# Tuning a nanobody against a Sua5-family protein

The target is a Sua5/YciO/YrdC/YwlC family protein from Campylobacterota. The binding site combines a largely hydrophobic strand, a neighbouring helix and nearby loops.

Target sequence: MVRYSQKHCKIILHNKELVFLTPTDTTVGFVSQSALRLTQIKQRPPHKHFIKALPSLSVLQSFVRVPQKHKNRIRRAKRSTFVFPNGYSYRIIREKQHLSLIQKLGWAYTTSANLSGESFDELFAKDAADIIIKYPSRQIYKSASSIFKLNKIKLLRVR

Starting nanobody: DVQLVESGGGLVQPGGSLRLSCAASGFTINTYAMGWFRQAPGKEREFIGGIVAYEGMEYYAVSVKGRFTISRDNSKNTLYLQMNSLRPEDTAVYYCAAINTNGFIIESNAEYWGQGTLVTVSS

Computed backbone of the complex, before any changes:
Amino acid sequence: MVRYSQKHCKIILHNKELVFLTPTDTTVGFVSQSALRLTQIKQRPPHKHFIKALPSLSVLQSFVRVPQKHKNRIRRAKRSTFVFPNGYSYRIIREKQHLSLIQKLGWAYTTSANLSGESFDELFAKDAADIIIKYPSRQIYKSASSIFKLNKIKLLRVR
Amino acid sequence: DVQLVESGGGLVQPGGSLRLSCAASGFTINTYAMGWFRQAPGKEREFIGGIVAYEGMEYYAVSVKGRFTISRDNSKNTLYLQMNSLRPEDTAVYYCAAINTNGFIIESNAEYWGQGTLVTVSS
Repeated sequence: MVRYSQKHCKIILHNKELVFLTPTDTTVGFVSQSALRLTQIKQRPPHKHFIKALPSLSVLQSFVRVPQKHKNRIRRAKRSTFVFPNGYSYRIIREKQHLSLIQKLGWAYTTSANLSGESFDELFAKDAADIIIKYPSRQIYKSASSIFKLNKIKLLRVR
Repeated sequence: DVQLVESGGGLVQPGGSLRLSCAASGFTINTYAMGWFRQAPGKEREFIGGIVAYEGMEYYAVSVKGRFTISRDNSKNTLYLQMNSLRPEDTAVYYCAAINTNGFIIESNAEYWGQGTLVTVSS
């Protein structure tokens, strides 16, 4: 039996494969727990890592050891991405409306809602996602996040 | 006791509009995530869209993007689905559901269901 457009009906019910098109704390983004789905949508090289959006420092600590001297800076940072020595990148979401989604998921990969190397195309983005999230009030989009690299000793802005 | 009653279904021509209502009793609708689902003959029940408890963020399936709008009126304890630009493939029984607040707006998390209202889109 062939399910033409709905071969993933049960996947949609499972959550892990869903791709959300949503306002974020930075730009409009694709959000998903499936790196594979995001790689395919973005047409990105498969070895590139996506930023992992997290609801709190406590959840970040479940993925990586956070040096004590950096905890307060990371806890207080807004719209900031932290690159850890393992090469993975994390962002703690503080904007309340977006945080609501990330808390329900527990964590998710996030990326800008465009093809790699191209500007935002609303028709492309809406066609690529499974679920479109709309805030109850008018959305004002902000610029990309700051990026910091850290190790046990240093925490340095790189963008 | 909790009850959900859908109304507003009927026959409409392609390109037309309908507004569905889901009157809730036994609970205050903004305390649950509320969702709309539909089931066409011979098909599985499909998520259309929903609205989360309290915060009111709206979720829409891509299949209905830009054509359907969900709203709730807390003073009337009623959920609405405004359907515009209707197509024959929108023909289905439409269901309102109250969704487990710990989960996503999906069928398996629905705690309460209405009986459904039939929408037929045909020339």

All structures and binding outcomes here come from computational prediction rather than measurement. Residues are numbered sequentially along each chain, without an antibody numbering scheme.

Initially, binder Glu58, Tyr60 and Val62 form backbone hydrogen bonds with target Lys134, Ile132 and Asp130, respectively. Binder framework residue Phe47 rests against target Ile131, while the CDR2 and CDR3 loops add side-chain contacts. Each mutant is built from, and compared with, the baseline: the best design so far.

## 1. Met57→Tyr

Binder Met57, in CDR2, lies against target Gln97 and Tyr135. With tyrosine, predicted binding is greatly reduced, and the nanobody has no reliable placement. A rigid ring may fit poorly where flexible methionine can adapt.

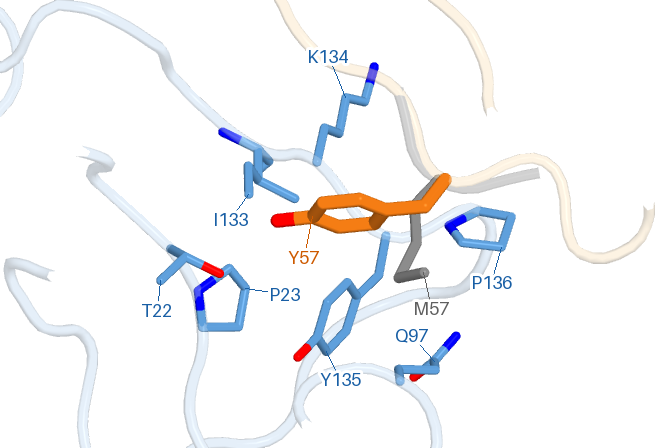
Met57→Tyr is overlaid on the baseline pose near target Gln97 and Tyr135, with the old side chain gray, the new one orange and target residues blue. These views use one predicted model apiece and draw its polar contacts as dashes; a bond that most other predictions lack is treated as absent in the text.

## 2. Glu55→His/Met57→Thr

In CDR2, binder Glu55 grazes target Ser100 and Pro136, while Met57 meets target Gln97 and Tyr135. The modelled interface deteriorates sharply, leaving the pose uncertain. Losing either the negative charge or methionine's reach could be responsible.

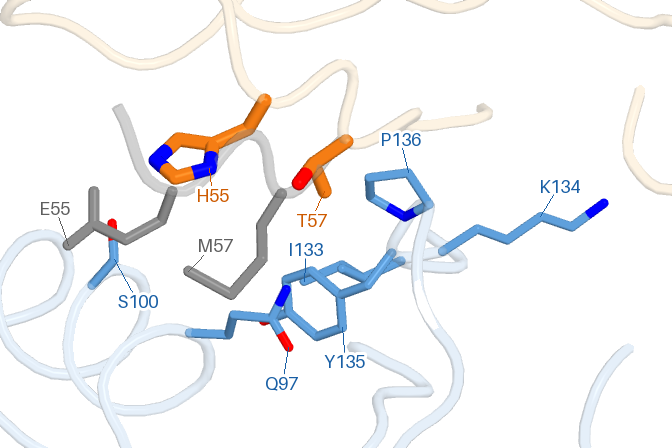
Glu55→His/Met57→Thr is shown near target Gln97, Ser100 and Tyr135.

## 3. Glu58→Trp/Phe104→Asn

Binder Glu58 pairs with the backbone of target Lys134, and Phe104, in CDR3, touches target Asn15, Phe20, Lys104 and Leu105. The combination is predicted to be severely damaging, and no dependable complex emerges. Polar asparagine probably suits this mostly hydrophobic patch poorly, although the bulky tryptophan may also interfere.

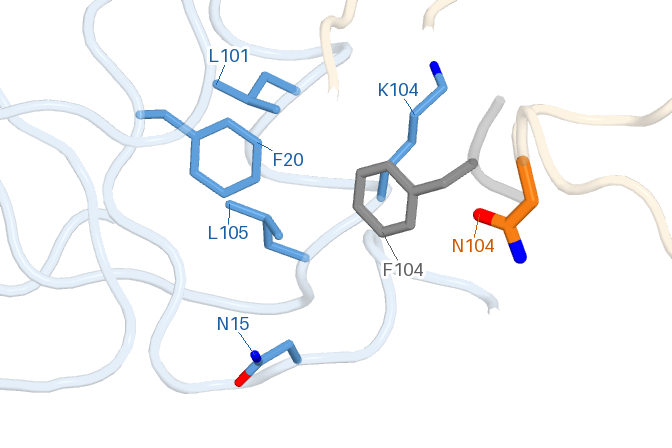
Phe104→Asn is shown beside target Phe20, Lys104 and Leu105.

## 4. Tyr59→Arg

Binder Tyr59, in CDR2, covers target Phe20, Ile131 and Ile133. Predicted binding falls steeply, with no settled pose. The likely cost is placing a charge against nonpolar side chains.

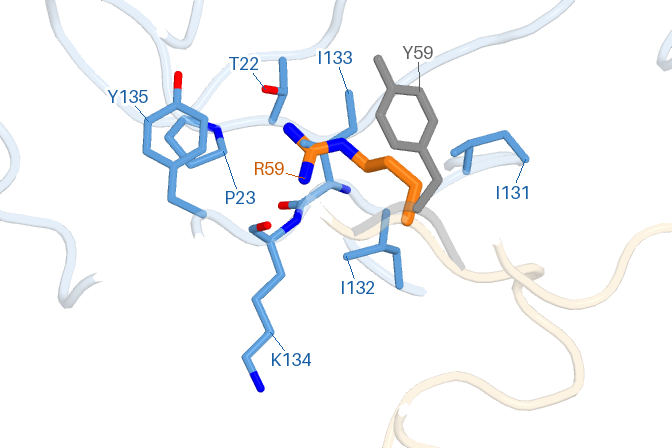
Tyr59→Arg is overlaid on the baseline pose near target Ile131 and Ile133.

## 5. Val52→Phe

Binder Val52, in CDR2, makes no consistent target contact. With phenylalanine the modelled interface improves greatly, and this mutant becomes the baseline.

Phe52 reaches target Lys104, plausibly because the larger ring can lie against the hydrocarbon portion of lysine. The pose also shifts: binder Met57 exchanges target Gln97 for Ile133, and binder Phe104 leaves target Asn15.

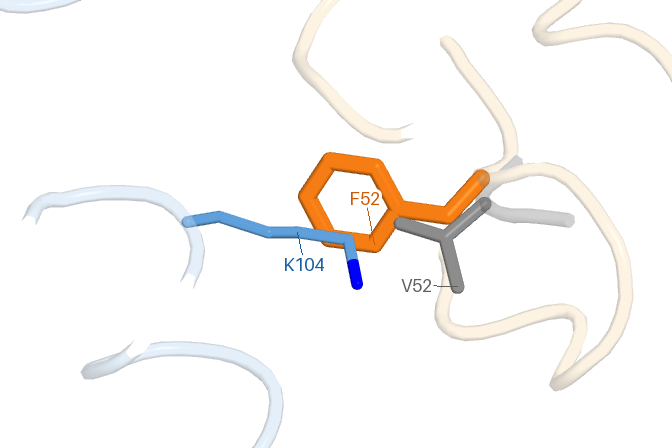
Val52→Phe is shown beside target Lys104.

## 6. Phe52→Leu/Asn109→Leu

Binder Phe52 leans on target Lys104, whereas Asn109, in CDR3, has no stable partner. Predicted binding is much reduced, and the orientation becomes uncertain. Leucine may be a poor substitute for a flat ring, but the two mutations' effects cannot be separated.

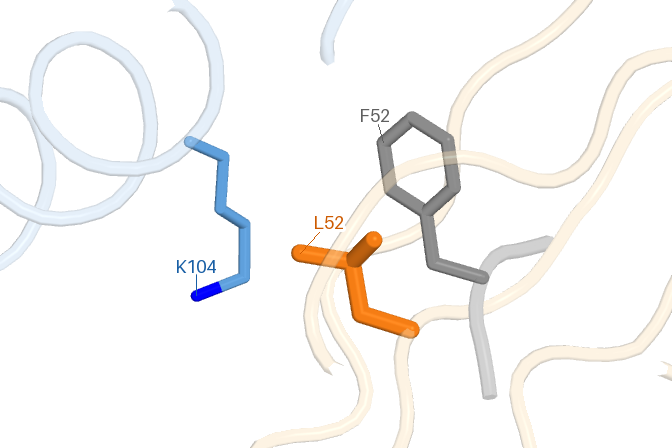
Phe52→Leu is shown beside target Lys104.

## 7. Tyr59→Ile

Binder Tyr59 now contacts target Ile131 and Ile133. Isoleucine reduces predicted binding. It keeps both partners, while the pose shifts and binder Met57 gains target Lys104. These contacts do not explain the loss, though hydrophobicity alone seems insufficient here.

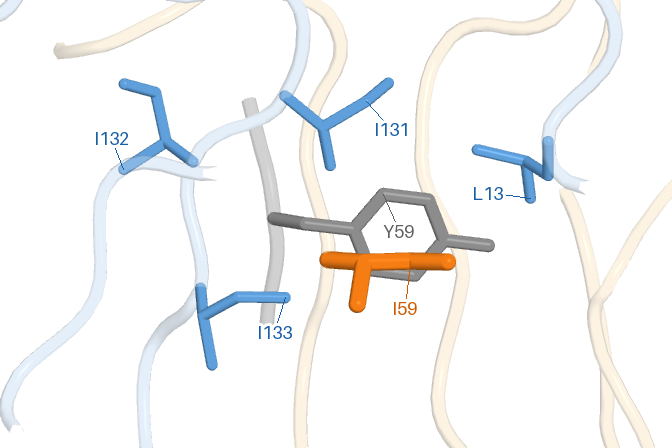
Tyr59→Ile is shown with target Ile131 and Ile133.

## 8. Glu55→Ser

In the baseline, binder Glu55 hydrogen-bonds to target Ser100. Serine is predicted to be highly damaging, and the nanobody cannot be placed confidently. A short, neutral side chain may both miss that bond and forfeit attraction to nearby target lysines.

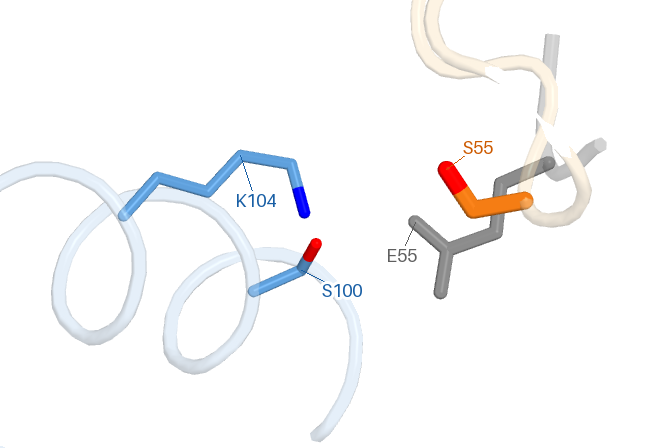
Glu55→Ser is shown with target Ser100 and Lys104.

## 9. Phe104→Val

Binder Phe104 sits against target Phe20 and Leu105. The modelled interface deteriorates severely, with no reliable pose. Although hydrophobic, valine is probably too short to fill the ring's space.

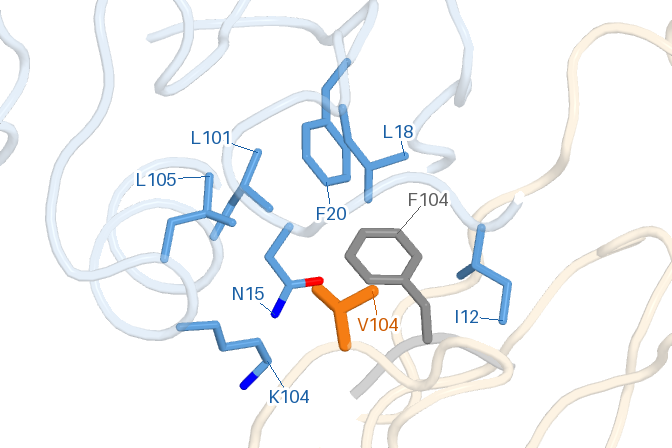
Phe104→Val is shown near target Phe20, Leu101 and Leu105.

## 10. Tyr59→Glu/Phe104→Leu

Binder Tyr59 touches target Ile131 and Ile133, and binder Phe104 touches target Phe20 and Leu105. Replacing both greatly reduces predicted binding and leaves the arrangement unresolved. A carboxylate on a nonpolar surface is a plausible cause, and losing the Phe104 ring may add to it.

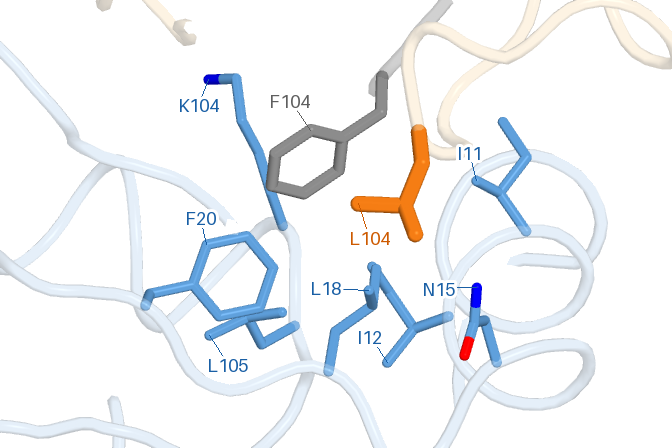
Phe104→Leu is overlaid on the baseline pose near target Phe20 and Leu105.

## 11. Tyr59→Phe

This mutation removes only the hydroxyl from binder Tyr59, which lies on target Ile131 and Ile133. Predicted binding is reduced. In a shifted pose, Phe59 retains only Ile131, and binder Met57 gains target Lys104. The hydroxyl may help position the ring, although it shows no hydrogen bond to the target.

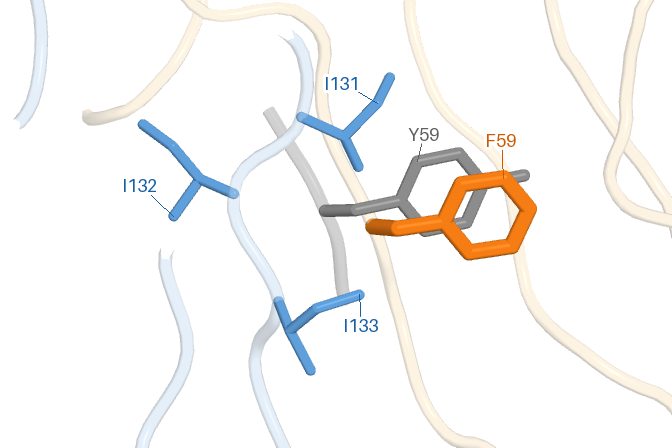
Tyr59→Phe is shown with target Ile131, Ile132 and Ile133.

## 12. Phe52→Gln/Asn102→Asp

Binder Phe52 rests on target Lys104, which binder Asn102, in CDR3, only brushes. This pair is predicted to be very damaging and yields no trustworthy pose. Any attraction between aspartate and lysine apparently fails to replace the aromatic contact, though neither mutation is tested alone.

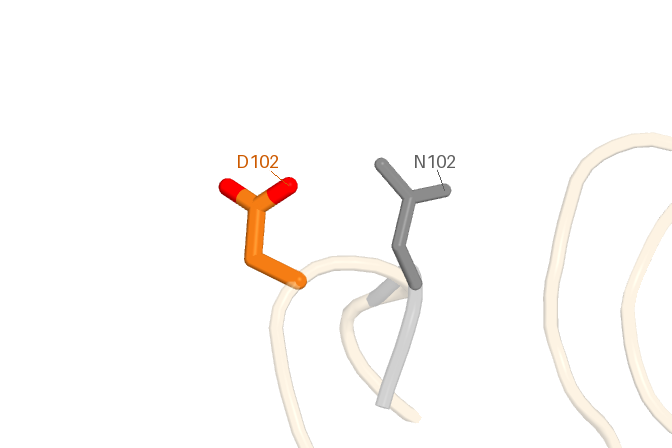
Asn102→Asp is shown with no target residue close enough to draw.

## 13. Met57→Ile/Ile106→Thr

Binder Met57 contacts target Leu101, Ile133 and Tyr135, while Ile106, in CDR3, has no lasting contact. The modelled interface improves, and both mutations join Phe52 in the baseline.

The pose shifts, with Ile57 meeting target Gln97 and Tyr135 and binder Phe52 gaining target Leu101. Thr106 remains unengaged. Compact isoleucine may let CDR2 settle more favourably, but an indirect contribution from threonine is also possible.

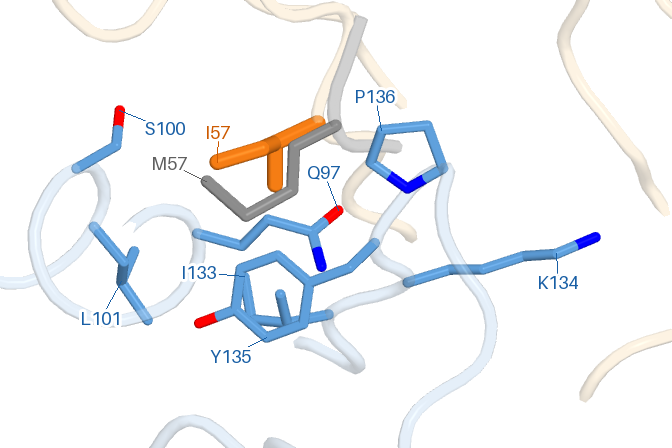
Met57→Ile is shown among target Gln97, Leu101, Ile133 and Tyr135.

## 14. Glu55→Asp/Thr106→Ser

Both side chains are shortened: binder Glu55, which hydrogen-bonds to target Ser100, and Thr106, which has no steady partner. The pair is predicted to be advantageous and is carried into the baseline.

Asp55 keeps the hydrogen bond and adds a salt bridge to target Lys104, while binder Val62 gains contact with target Ile132. The shorter acid probably positions its charge better. Ser106 stays unengaged, although its contribution cannot be excluded.

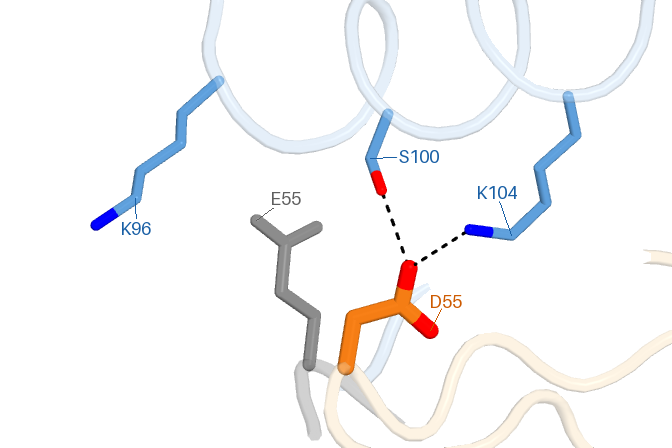
Glu55→Asp is shown with target Lys96, Ser100 and Lys104.

## 15. Gly56→Leu/Ile57→Phe

In CDR2, binder Gly56 skims target Pro136, and Ile57 rests against target Tyr135. The modelled interface deteriorates.

Leu56 reaches target Ser100, and Phe57 spreads across target Ser100, Leu101, Lys104, Ile133 and Tyr135. However, binder Asp55 loses its hydrogen bond and salt bridge, and Phe52 loses target Leu101. The added bulk appears to displace interactions worth more than those it creates.

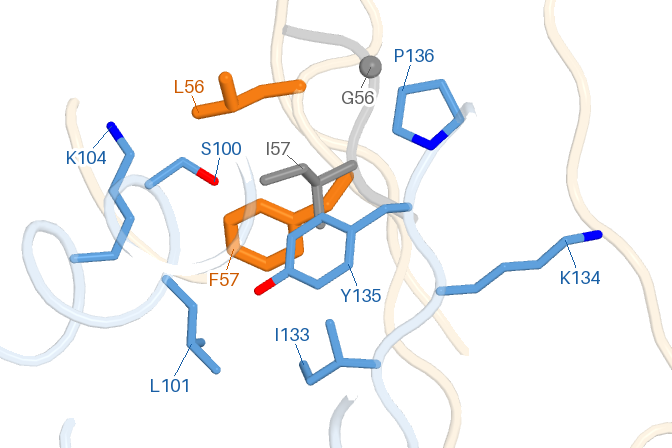
Gly56→Leu/Ile57→Phe is shown near target Ser100, Leu101, Lys104 and Tyr135.

## 16. Phe52→Gly/Ser108→Asp

Binder Phe52 spans target Leu101 and Lys104, while Ser108, in CDR3, has no regular contact. Predicted binding is strongly reduced.

Gly52 makes no steady contact, and Asp108 only grazes target Cys9 and His14. Binder Tyr59 regains target Ile133, but binder Phe104 loses target Leu105. Removal of the ring is the likelier cause, although this pair does not isolate it.

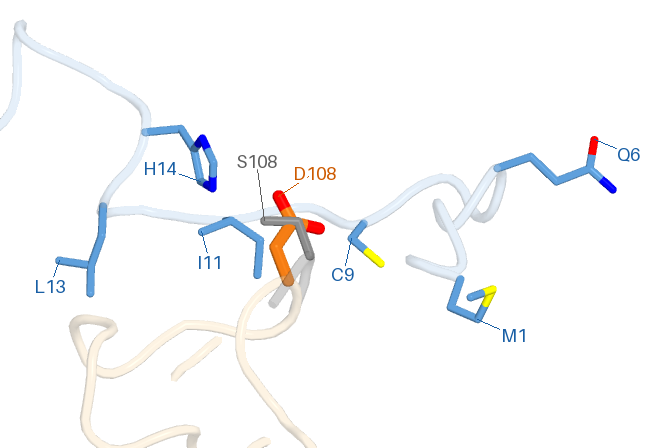
Ser108→Asp is shown near target Cys9 and His14.

## The final design

The best design is mutant 14, which carries Val52→Phe/Glu55→Asp/Met57→Ile/Ile106→Ser relative to the start. Its predicted binding is greatly improved, and its interface is modelled with confidence.

Final sequence: DVQLVESGGGLVQPGGSLRLSCAASGFTINTYAMGWFRQAPGKEREFIGGIFAYDGIEYYAVSVKGRFTISRDNSKNTLYLQMNSLRPEDTAVYYCAAINTNGFISESNAEYWGQGTLVTVSS

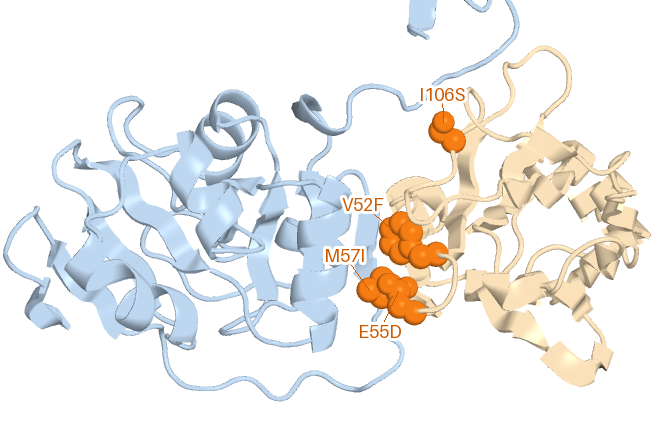
The final complex shows the target in pale blue and the binder in pale orange, with side chains that differ from the start as orange spheres.

## What this target wants from a binder

The predictions favour a binder that pairs its backbone with the target strand through positions 58, 60 and 62, then covers the adjoining hydrophobic surface with aromatic rings. Binder Phe47 and Tyr59 meet target Ile131, Phe52 meets target Leu101 and Lys104, and Phe104 meets target Phe20 and Leu105. At binder position 59, tyrosine is preferred even to phenylalanine.

They also favour an acid at binder position 55, where aspartate engages target Ser100 and Lys104, and a medium-sized aliphatic residue at 57, against target Tyr135. The changes to avoid, some seen only in combination, are charge at 59, smaller side chains at 52 or 104, loss of the acid at 55, and extra bulk at 56 and 57.